# Reading the side chains of a dehalogenase minibinder

The target is 2-haloalkanoic acid dehalogenase from Thermodesulfobacteriales.

Target sequence: MFKAIIFDAEGTLFHIRPSVGAIYAEVLRLFGREVPASELEARFRKLWPEIRKELTLFGKEECLEFWRKAFFETVSPWLDGLPEDETFRRAYEYFASPKAFVPAKGFPEVLSLLKKSGVKTAILSNWDERLHRLLSALGLKQAFDAIFTACELGVGKPDPEAFHLACEALGVRPEEALMIGNDPKEDYEGALRAGLQALLYRGEDLRTLLKKFLPEVQDGTL

Starting binder sequence: MTPYEEFLEYMKEQLEIHLEYNKDEITEKDKALLYEINDALQSAGLPESQFSVVFFRALNAYVTGKLNEEVAEAFLEEIEELANQ

This is the structural model for those sequences.
Amino acid sequence: MFKAIIFDAEGTLFHIRPSVGAIYAEVLRLFGREVPASELEARFRKLWPEIRKELTLFGKEECLEFWRKAFFETVSPWLDGLPEDETFRRAYEYFASPKAFVPAKGFPEVLSLLKKSGVKTAILSNWDERLHRLLSALGLKQAFDAIFTACELGVGKPDPEAFHLACEALGVRPEEALMIGNDPKEDYEGALRAGLQALLYRGEDLRTLLKKFLPEVQDGTL
Amino acid sequence: MTPYEEFLEYMKEQLEIHLEYNKDEITEKDKALLYEINDALQSAGLPESQFSVVFFRALNAYVTGKLNEEVAEAFLEEIEELANQ
């Protein structure tokens, strides 16, 4: 069947909890600024489509500057008088911890299914080094055969090179890999254009979803 | 439904998701070619892995601008050949 499955991280394997806006509100509260989480979330949702287009170069400094800008543009109406760098650093670090996330249905249990099936697993994420720290804190770093972040690769989804680098590192051809992710453009279309198989993740239990493609696990042990 | 029948229905849904995602750009001609390929896959009795490879290769041909009547005919011939193995 597939020789490898490549997962997106946020929105697929785990989800931000309660929301970006709520996390930003919590950070601002620590600095004495009360902001309704719903206002911050609404503002983040409004601004994010344009902000994300500004990440056109990947790398440690480029990604850090991008996230700093994304934070400040979202919270700027409430930031006057706060220590800007410390406030950003607190928000940045919050997303490196398990408290910011809840696992998707069937994760991490699906990894045992895939290991039993001899399927290699990787993450391909447009995030940064925080993903490694999150996975270490969850005890899941060794559960994947590889973990790729755009900021470490120097290239990100939907660029075909990002997918091809992941496939090369796993020792598989693109058509032998399945990309699973929730973003229609970055994950789904990007993987299809790169020659991978691709599923647009829509919130299914990952075990149930992947059993459809893994006939050797029909016994229902999961 | 059998597990194979569930797989077939899931793949019909995947085609519809693809068509909906591309609804503003896909031509009626390309849509018809993708339906024709999937109809052939749906009736060919191929193992799930062979089905999936051909299905996603057809989608790749569309998204890369390579899908046409000649390419679709090649897919149909491949499906028939695989079905006769």
């Amino acid at each position: 069947m597939f020789k490898a499955i490549i997962f997106d991280a946020e929105g697929t394997l785990f989800h931000i909890r309660p929301s970006v806006g709520a996390i930003y509100a919590e950070v601002l509260r620590l600095f004495g600024r009360e902001v309704p989480a719903s206002e911050l979330e609404a503002r983040f949702r409004k601004l994010w489509p344009e902000i994300r287009k500004e990440l056109t170069l990947f790398g440690k400094e480029e990604c850090l500057e991008f996230w700093r800008k994304a934070f400040f543009e979202t919270v700027s109406p409430w930031l006057d008088g706060l220590p800007e760098d410390e406030t950003f650093r607190r928000a940045y670090e919050y997303f490196a911890s398990p408290k910011a996330f809840v696992p998707a249905k069937g994760f991490p249990e699906v990894l045992s299914l895939l290991k039993k099936s001899g399927v290699k697993t990787a993450i391909l994420s447009n995030w940064d080094e925080r993903l490694h720290r999150l996975l270490s804190a969850l005890g899941l770093k060794q559960a994947f055969d590889a973990i790729f972040t755009a900021c470490e690769l120097g290239v990100g989804k939907p660029d075909p090179e990002a997918f091809h680098l992941a496939c090369e590192a796993l020792g598989v051809r693109p058509e032998e890999a399945l990309m699973i992710g929730n973003d229609p453009k970055e994950d789904y279309e990007g993987a299809l254009r790169a020659g991978l198989q691709a599923l647009l993740y829509r919130g299914e239990d990952l075990r149930t979803l992947l059993k459809k493609f893994l006939p050797e696990v029909q016994d229902g042990t999961l | 439904m059998t597990p194979y029948e569930e797989f077939l229905e899931y793949m019909k849904e995947q085609l519809e998701i693809h068509l909906e995602y591309n609804k503003d750009e896909i031509t009626e001609k390309d849509k018809a070619l993708l339906y024709e390929i999937n109809d052939a896959l749906q009736s060919a009795g191929l193992p799930e892995s062979q089905f999936s490879v051909v299905f996603f290769r057809a989608l790749n041909a569309y998204v890369t601008g390579k899908l046409n009547e000649e390419v679709a005919e090649a897919f149909l011939e491949e499906i028939e050949e695989l079905a006769n193995q």

Every structure and binding outcome here comes from prediction, not from measurement.

## 1. Val63Ala

Problem: If Val63Ala goes into the binder, is the predicted complex more or less stable?

Solution: Far less stable. Val63, on the binder's third helix, rests against target Leu192 and Arg193, and its backbone hydrogen-bonds to that arginine. With alanine, the binder cannot be placed reliably. Alanine could still make the backbone bond, so the missing methyl groups are the likely cause. The starting sequence remains the working design.

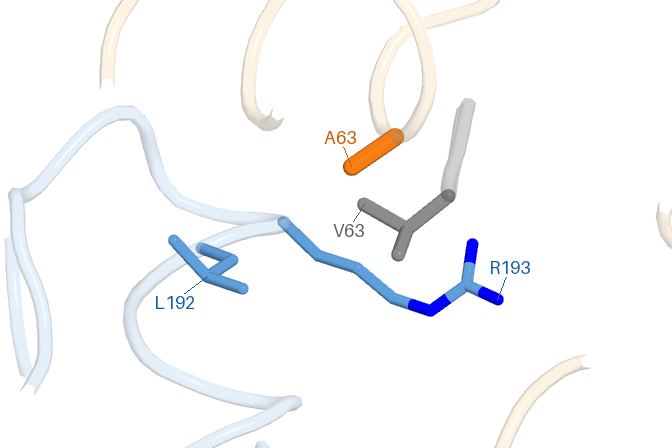
Val63Ala beside target Leu192 and Arg193, with the old side chain gray, the new one orange and target residues blue. These views use one predicted model apiece and draw its polar contacts as dashes; the text counts only contacts that most of the models share.

## 2. Phe56Gln

Problem: What is the predicted effect of Phe56Gln on binding?

Solution: Strongly negative. The binder's Phe56, also on helix 3, lays its ring across target Leu192, Gln197 and Ala198. The mutant has no dependable docking position, probably because a flexible, polar amide is a poor substitute for a broad hydrophobic face.

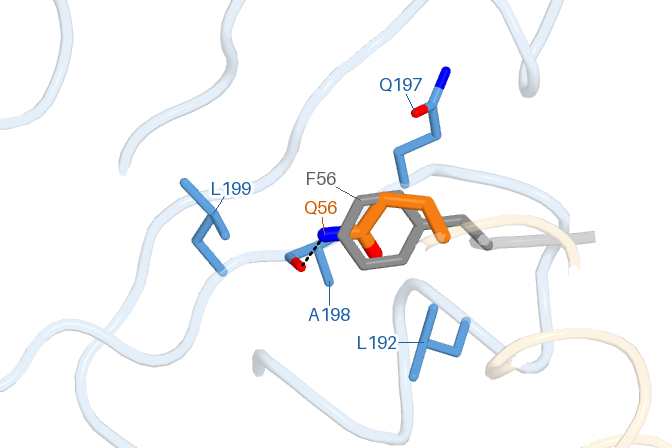
Phe56Gln with target Leu192, Gln197, Ala198 and Leu199.

## 3. Met11Tyr

Problem: How does the Met11Tyr mutant fare in prediction, compared with the working design?

Solution: It fares far worse. Met11, on binder helix 1, leans against target Phe213, and with tyrosine the modelled complex becomes uncertain. Methionine can bend to fit around an aromatic neighbor, whereas a rigid, bulkier ring may not find room.

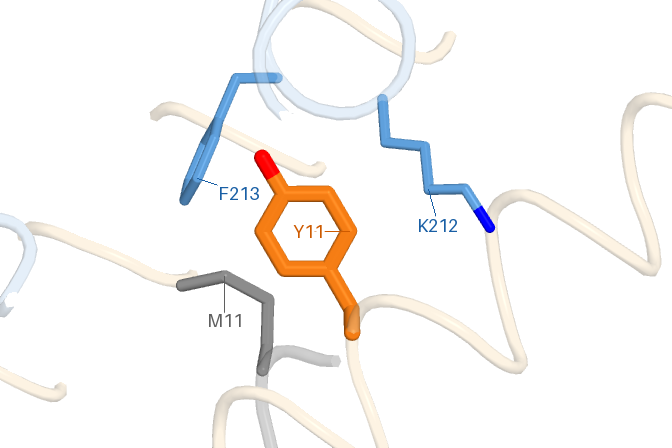
Met11Tyr with target Lys212 and Phe213.

## 4. Tyr21Trp

Problem: Is predicted binding lower or higher after Tyr21Trp?

Solution: Much lower. Tyr21, on binder helix 1, contacts target Pro184 and Glu189 and hydrogen-bonds to the glutamate. The mutant yields no trustworthy bound arrangement. Tryptophan is still aromatic, but it is larger and lacks the hydroxyl, and either difference could matter.

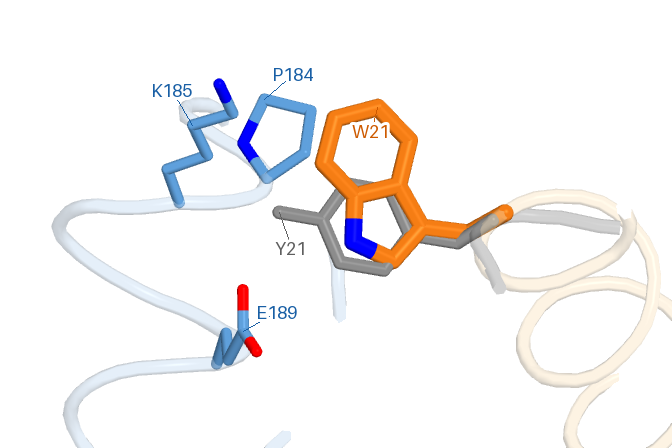
Tyr21Trp with target Pro184, Lys185 and Glu189.

## 5. Thr64Ser

Problem: Does the Thr64Ser mutant lose predicted affinity for the target?

Solution: Yes, a great deal. Thr64, on binder helix 3, only grazes target Arg193, yet serine leaves the binder's placement in doubt. So faint a contact does not explain so large an effect.

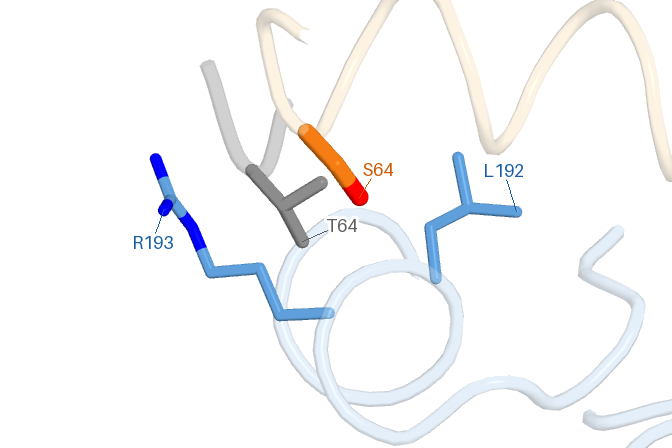
Thr64Ser with target Leu192 and Arg193.

## 6. Ser49Phe

Problem: Which way does computed binding move with Ser49Phe?

Solution: Sharply downward. Ser49, on binder helix 3, sits against target Met1, where there may be too little space for a phenyl ring. The mutant is modelled on another part of the target, with too little certainty for its contacts there to be interpreted.

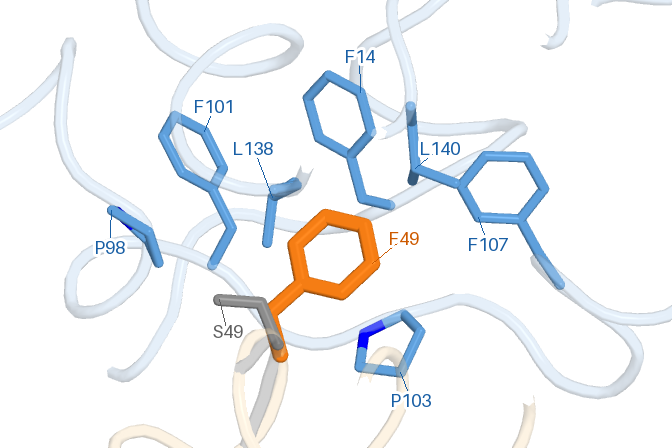
Ser49Phe, with the old binder laid onto the new pose, near target Phe14, Pro98, Phe101, Pro103 and Phe107.

## 7. His18Val

Problem: With His18Val in the binder, is the modelled complex more or less stable?

Solution: About equally stable. His18, on binder helix 1, hydrogen-bonds to target Tyr188, while valine makes a nonpolar contact with the same residue. One interaction seems to compensate for the other, suggesting that this hydrogen bond is replaceable. The working design keeps histidine.

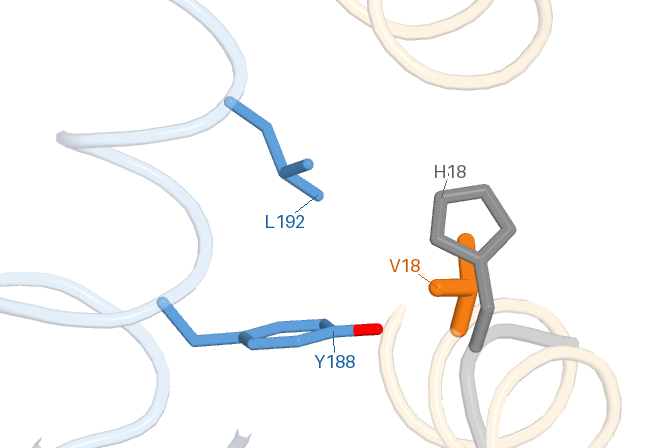
His18Val with target Tyr188 and Leu192.

## 8. Tyr21Ala

Problem: What effect is Tyr21Ala expected to have on binding?

Solution: A strongly negative one. Alanine removes the ring and hydroxyl that meet target Pro184 and Glu189, and no convincing complex emerges. Since both a larger and a smaller residue do badly here, the site appears to favor tyrosine's particular shape, its hydrogen bonding, or both.

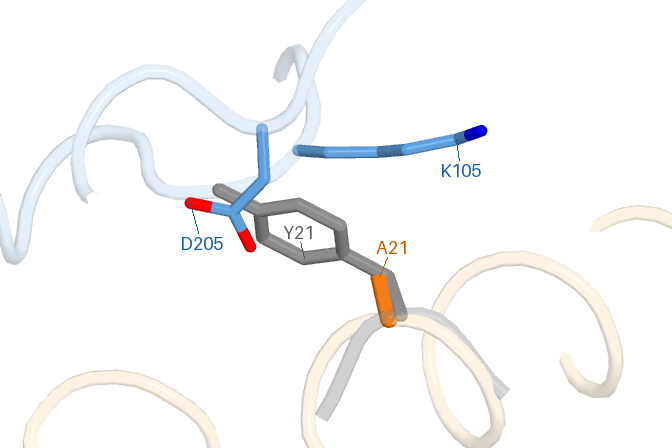
Tyr21Ala, with the old binder laid onto the new pose, near target Lys105 and Asp205.

## 9. Asn22Phe

Problem: Next to the working design, how is the Asn22Phe mutant predicted to fare?

Solution: It fares far better. Asn22, on binder helix 1, has no consistent partner on the target, whereas phenylalanine lies against target Glu189. Glutamate has nonpolar carbons behind its charged tip, and these may give the ring a surface to cover.

Contacts also appear elsewhere: binder Ile17 meets target Arg202, and binder Ser52 hydrogen-bonds to target Gln197. Part of the gain may therefore come from better seating of both helices. Asn22Phe joins the working design.

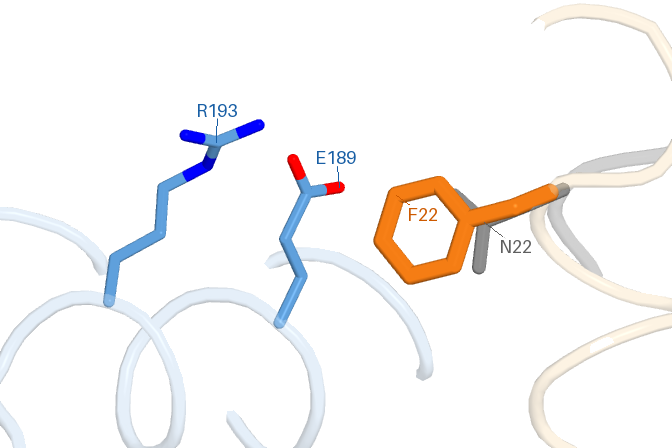
Asn22Phe with target Glu189 and Arg193.

## 10. Phe7Glu

Problem: After Phe7Glu, is computed binding lower or higher?

Solution: Much lower. Phe7, early in binder helix 1, meets target Phe213 ring to ring. With glutamate, the prediction no longer settles on a credible placement. The mutation removes an aromatic contact and puts a charge beside a hydrophobic group, where shedding water is probably costly.

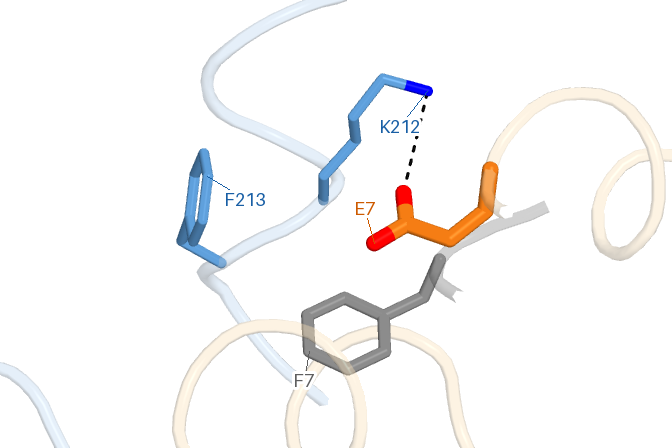
Phe7Glu with target Lys212 and Phe213.

## 11. Glu48Tyr

Problem: Does the Glu48Tyr mutant lose affinity in the prediction?

Solution: No, it gains predicted affinity. Glu48, on binder helix 3, only brushes target Lys212 and Pro215, while tyrosine settles against the proline. Aromatic rings pair well with proline's ring, which plausibly accounts for the gain, even though binder Tyr10 loses touch with target Leu199. The working design now carries Asn22Phe/Glu48Tyr.

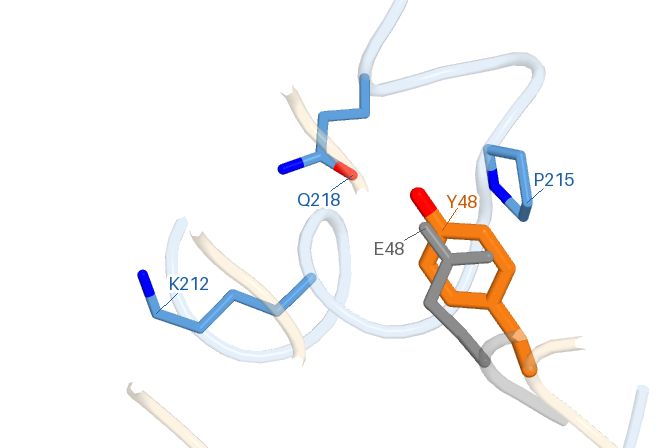
Glu48Tyr with target Lys212, Pro215 and Gln218.

## 12. Glu6Lys

Problem: In which direction does Glu6Lys move predicted binding?

Solution: Nowhere; it stays about flat. Neither residue at this helix 1 position holds a lasting target contact, which may be why reversing the charge matters so little. Elsewhere, binder Tyr10 regains target Leu199, and binder Ser52 and Phe56 reach target Phe213, while binder Ser49 lets go of target Met1. The mutation is not carried forward.

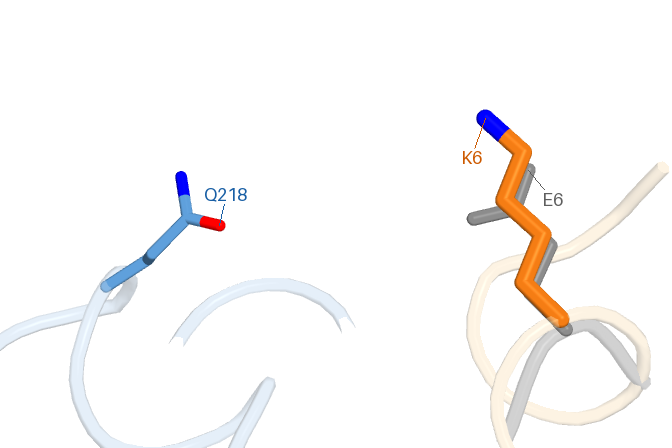
Glu6Lys with target Gln218.

## 13. Val63Leu

Problem: If Val63Leu goes into the binder, is the complex expected to be more or less stable?

Solution: Less stable. Leucine keeps valine's contacts with target Leu192 and Arg193, including the backbone hydrogen bond. However, binder Leu59 comes away from target Leu192, although binder Tyr10 recovers target Leu199. The longer side chain may prop this part of helix 3 off the surface. Together with the alanine result, this suggests a space sized for valine, which stays.

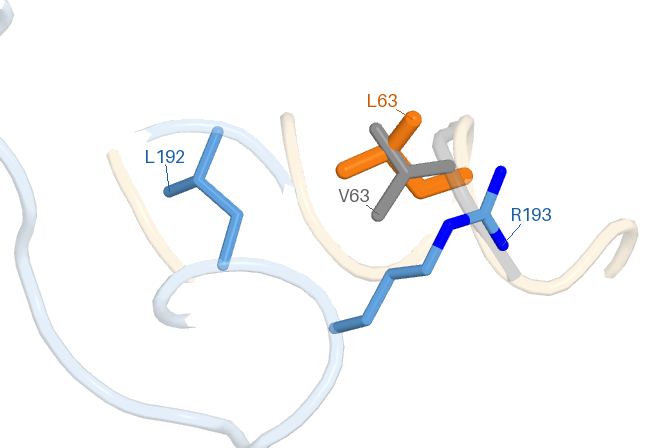
Val63Leu with target Leu192 and Arg193.

## 14. Tyr10Phe

Problem: What is the computed effect of Tyr10Phe on binding?

Solution: Positive. In the working design, Tyr10 on helix 1 contacts target Lys212 and Phe213. Phenylalanine keeps those and adds target Leu199 and Leu209. Without the polar hydroxyl, the ring presumably sits more comfortably among these hydrophobic side chains.

Binder His18 also comes to rest against target Tyr188, and binder Ser52 against target Phe2 and Phe213, while binder Ser49 loses its packing contact with target Met1. Tyr10Phe is added to the working design.

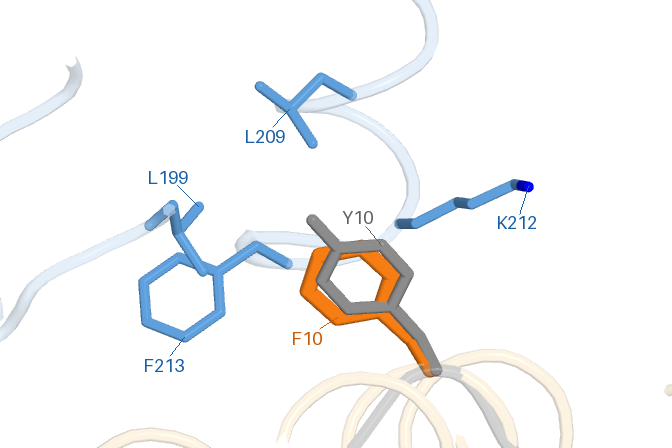
Tyr10Phe with target Leu199, Leu209, Lys212 and Phe213.

## 15. Phe22Trp

Problem: How does the modelled Phe22Trp mutant compare with the working design?

Solution: It fares worse. Tryptophan still lies against target Glu189, but binder His18 loses both its hydrogen bond and its packing with target Tyr188, and binder Ser52 parts from target Phe2. The larger ring may disturb the histidine, one helical turn away. The working design keeps Phe22.

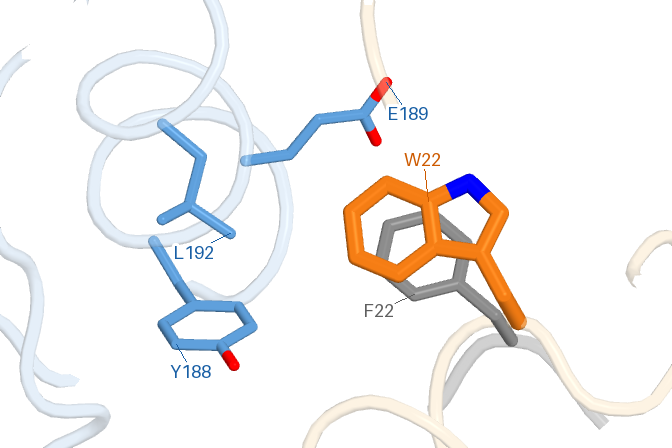
Phe22Trp with target Tyr188, Glu189 and Leu192.

## 16. Tyr48Arg

Problem: Is binding expected to be lower or higher after Tyr48Arg?

Solution: Lower. In the current working design, Tyr48 covers target Pro215 and Glu216. Arginine keeps the proline contact and hydrogen-bonds to the backbone of target Lys212, but gives up the glutamate, and binder Ser52 loses target Phe2. A hydrogen bond from a flexible side chain apparently does not make up for a flat ring here, so tyrosine stays.

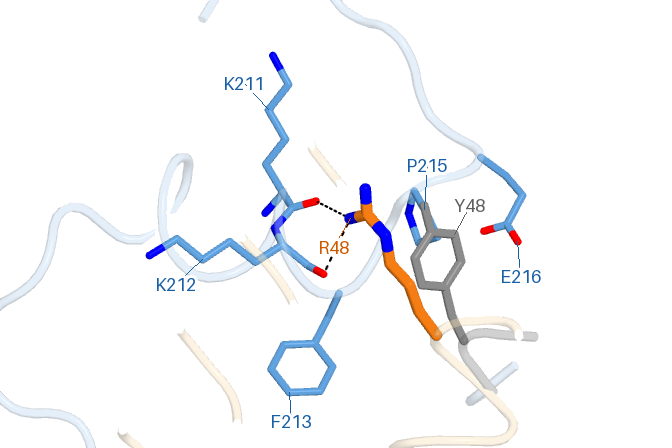
Tyr48Arg with target Lys211, Lys212, Phe213, Pro215 and Glu216.

## What this target wants from a binder

The best design of the series carries Tyr10Phe/Asn22Phe/Glu48Tyr. It ranks far above the start in predicted binding, and its interface is modelled with confidence.

Final binder sequence: MTPYEEFLEFMKEQLEIHLEYFKDEITEKDKALLYEINDALQSAGLPYSQFSVVFFRALNAYVTGKLNEEVAEAFLEEIEELANQ

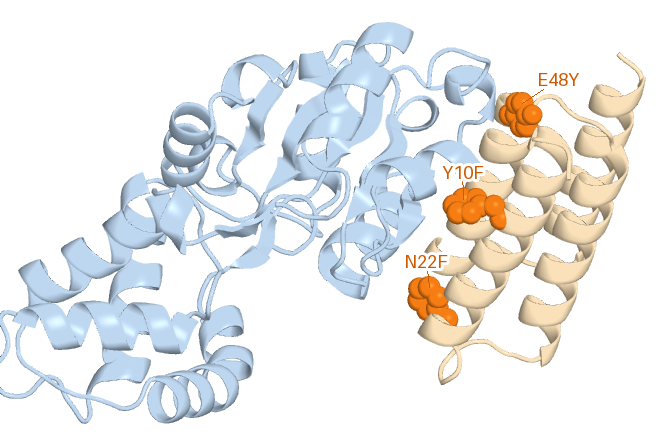
The whole final complex, with the target pale blue, the binder pale orange and the side chains of Tyr10Phe/Asn22Phe/Glu48Tyr as orange spheres.

The predictions favor hydrophobic cover for the target's Phe213 and Leu192. Binder helix 1 surrounds the phenylalanine with aromatic Phe7, hydroxyl-free Phe10 and flexible Met11. Binder helix 3 meets the leucine with broad Phe56, compact Val63 and Leu59, while its Asn60 hydrogen-bonds to the target backbone. The last two positions are untested.

Around this core, the predictions favor particular rings on the binder: tyrosine at 21 by target Pro184, phenylalanine at 22 by target Glu189, and tyrosine at 48 by target Pro215. They also favor keeping the binder's small Ser49 and, for unclear reasons, its Thr64. Valine at binder position 18 and lysine at 6 are tolerated.

The binder changes to avoid, by these predictions, are polar or charged replacements for the rings at 7, 48 and 56, extra bulk at 11, 21, 49 and 63, tryptophan at 22, and trimming at 21, 63 and 64.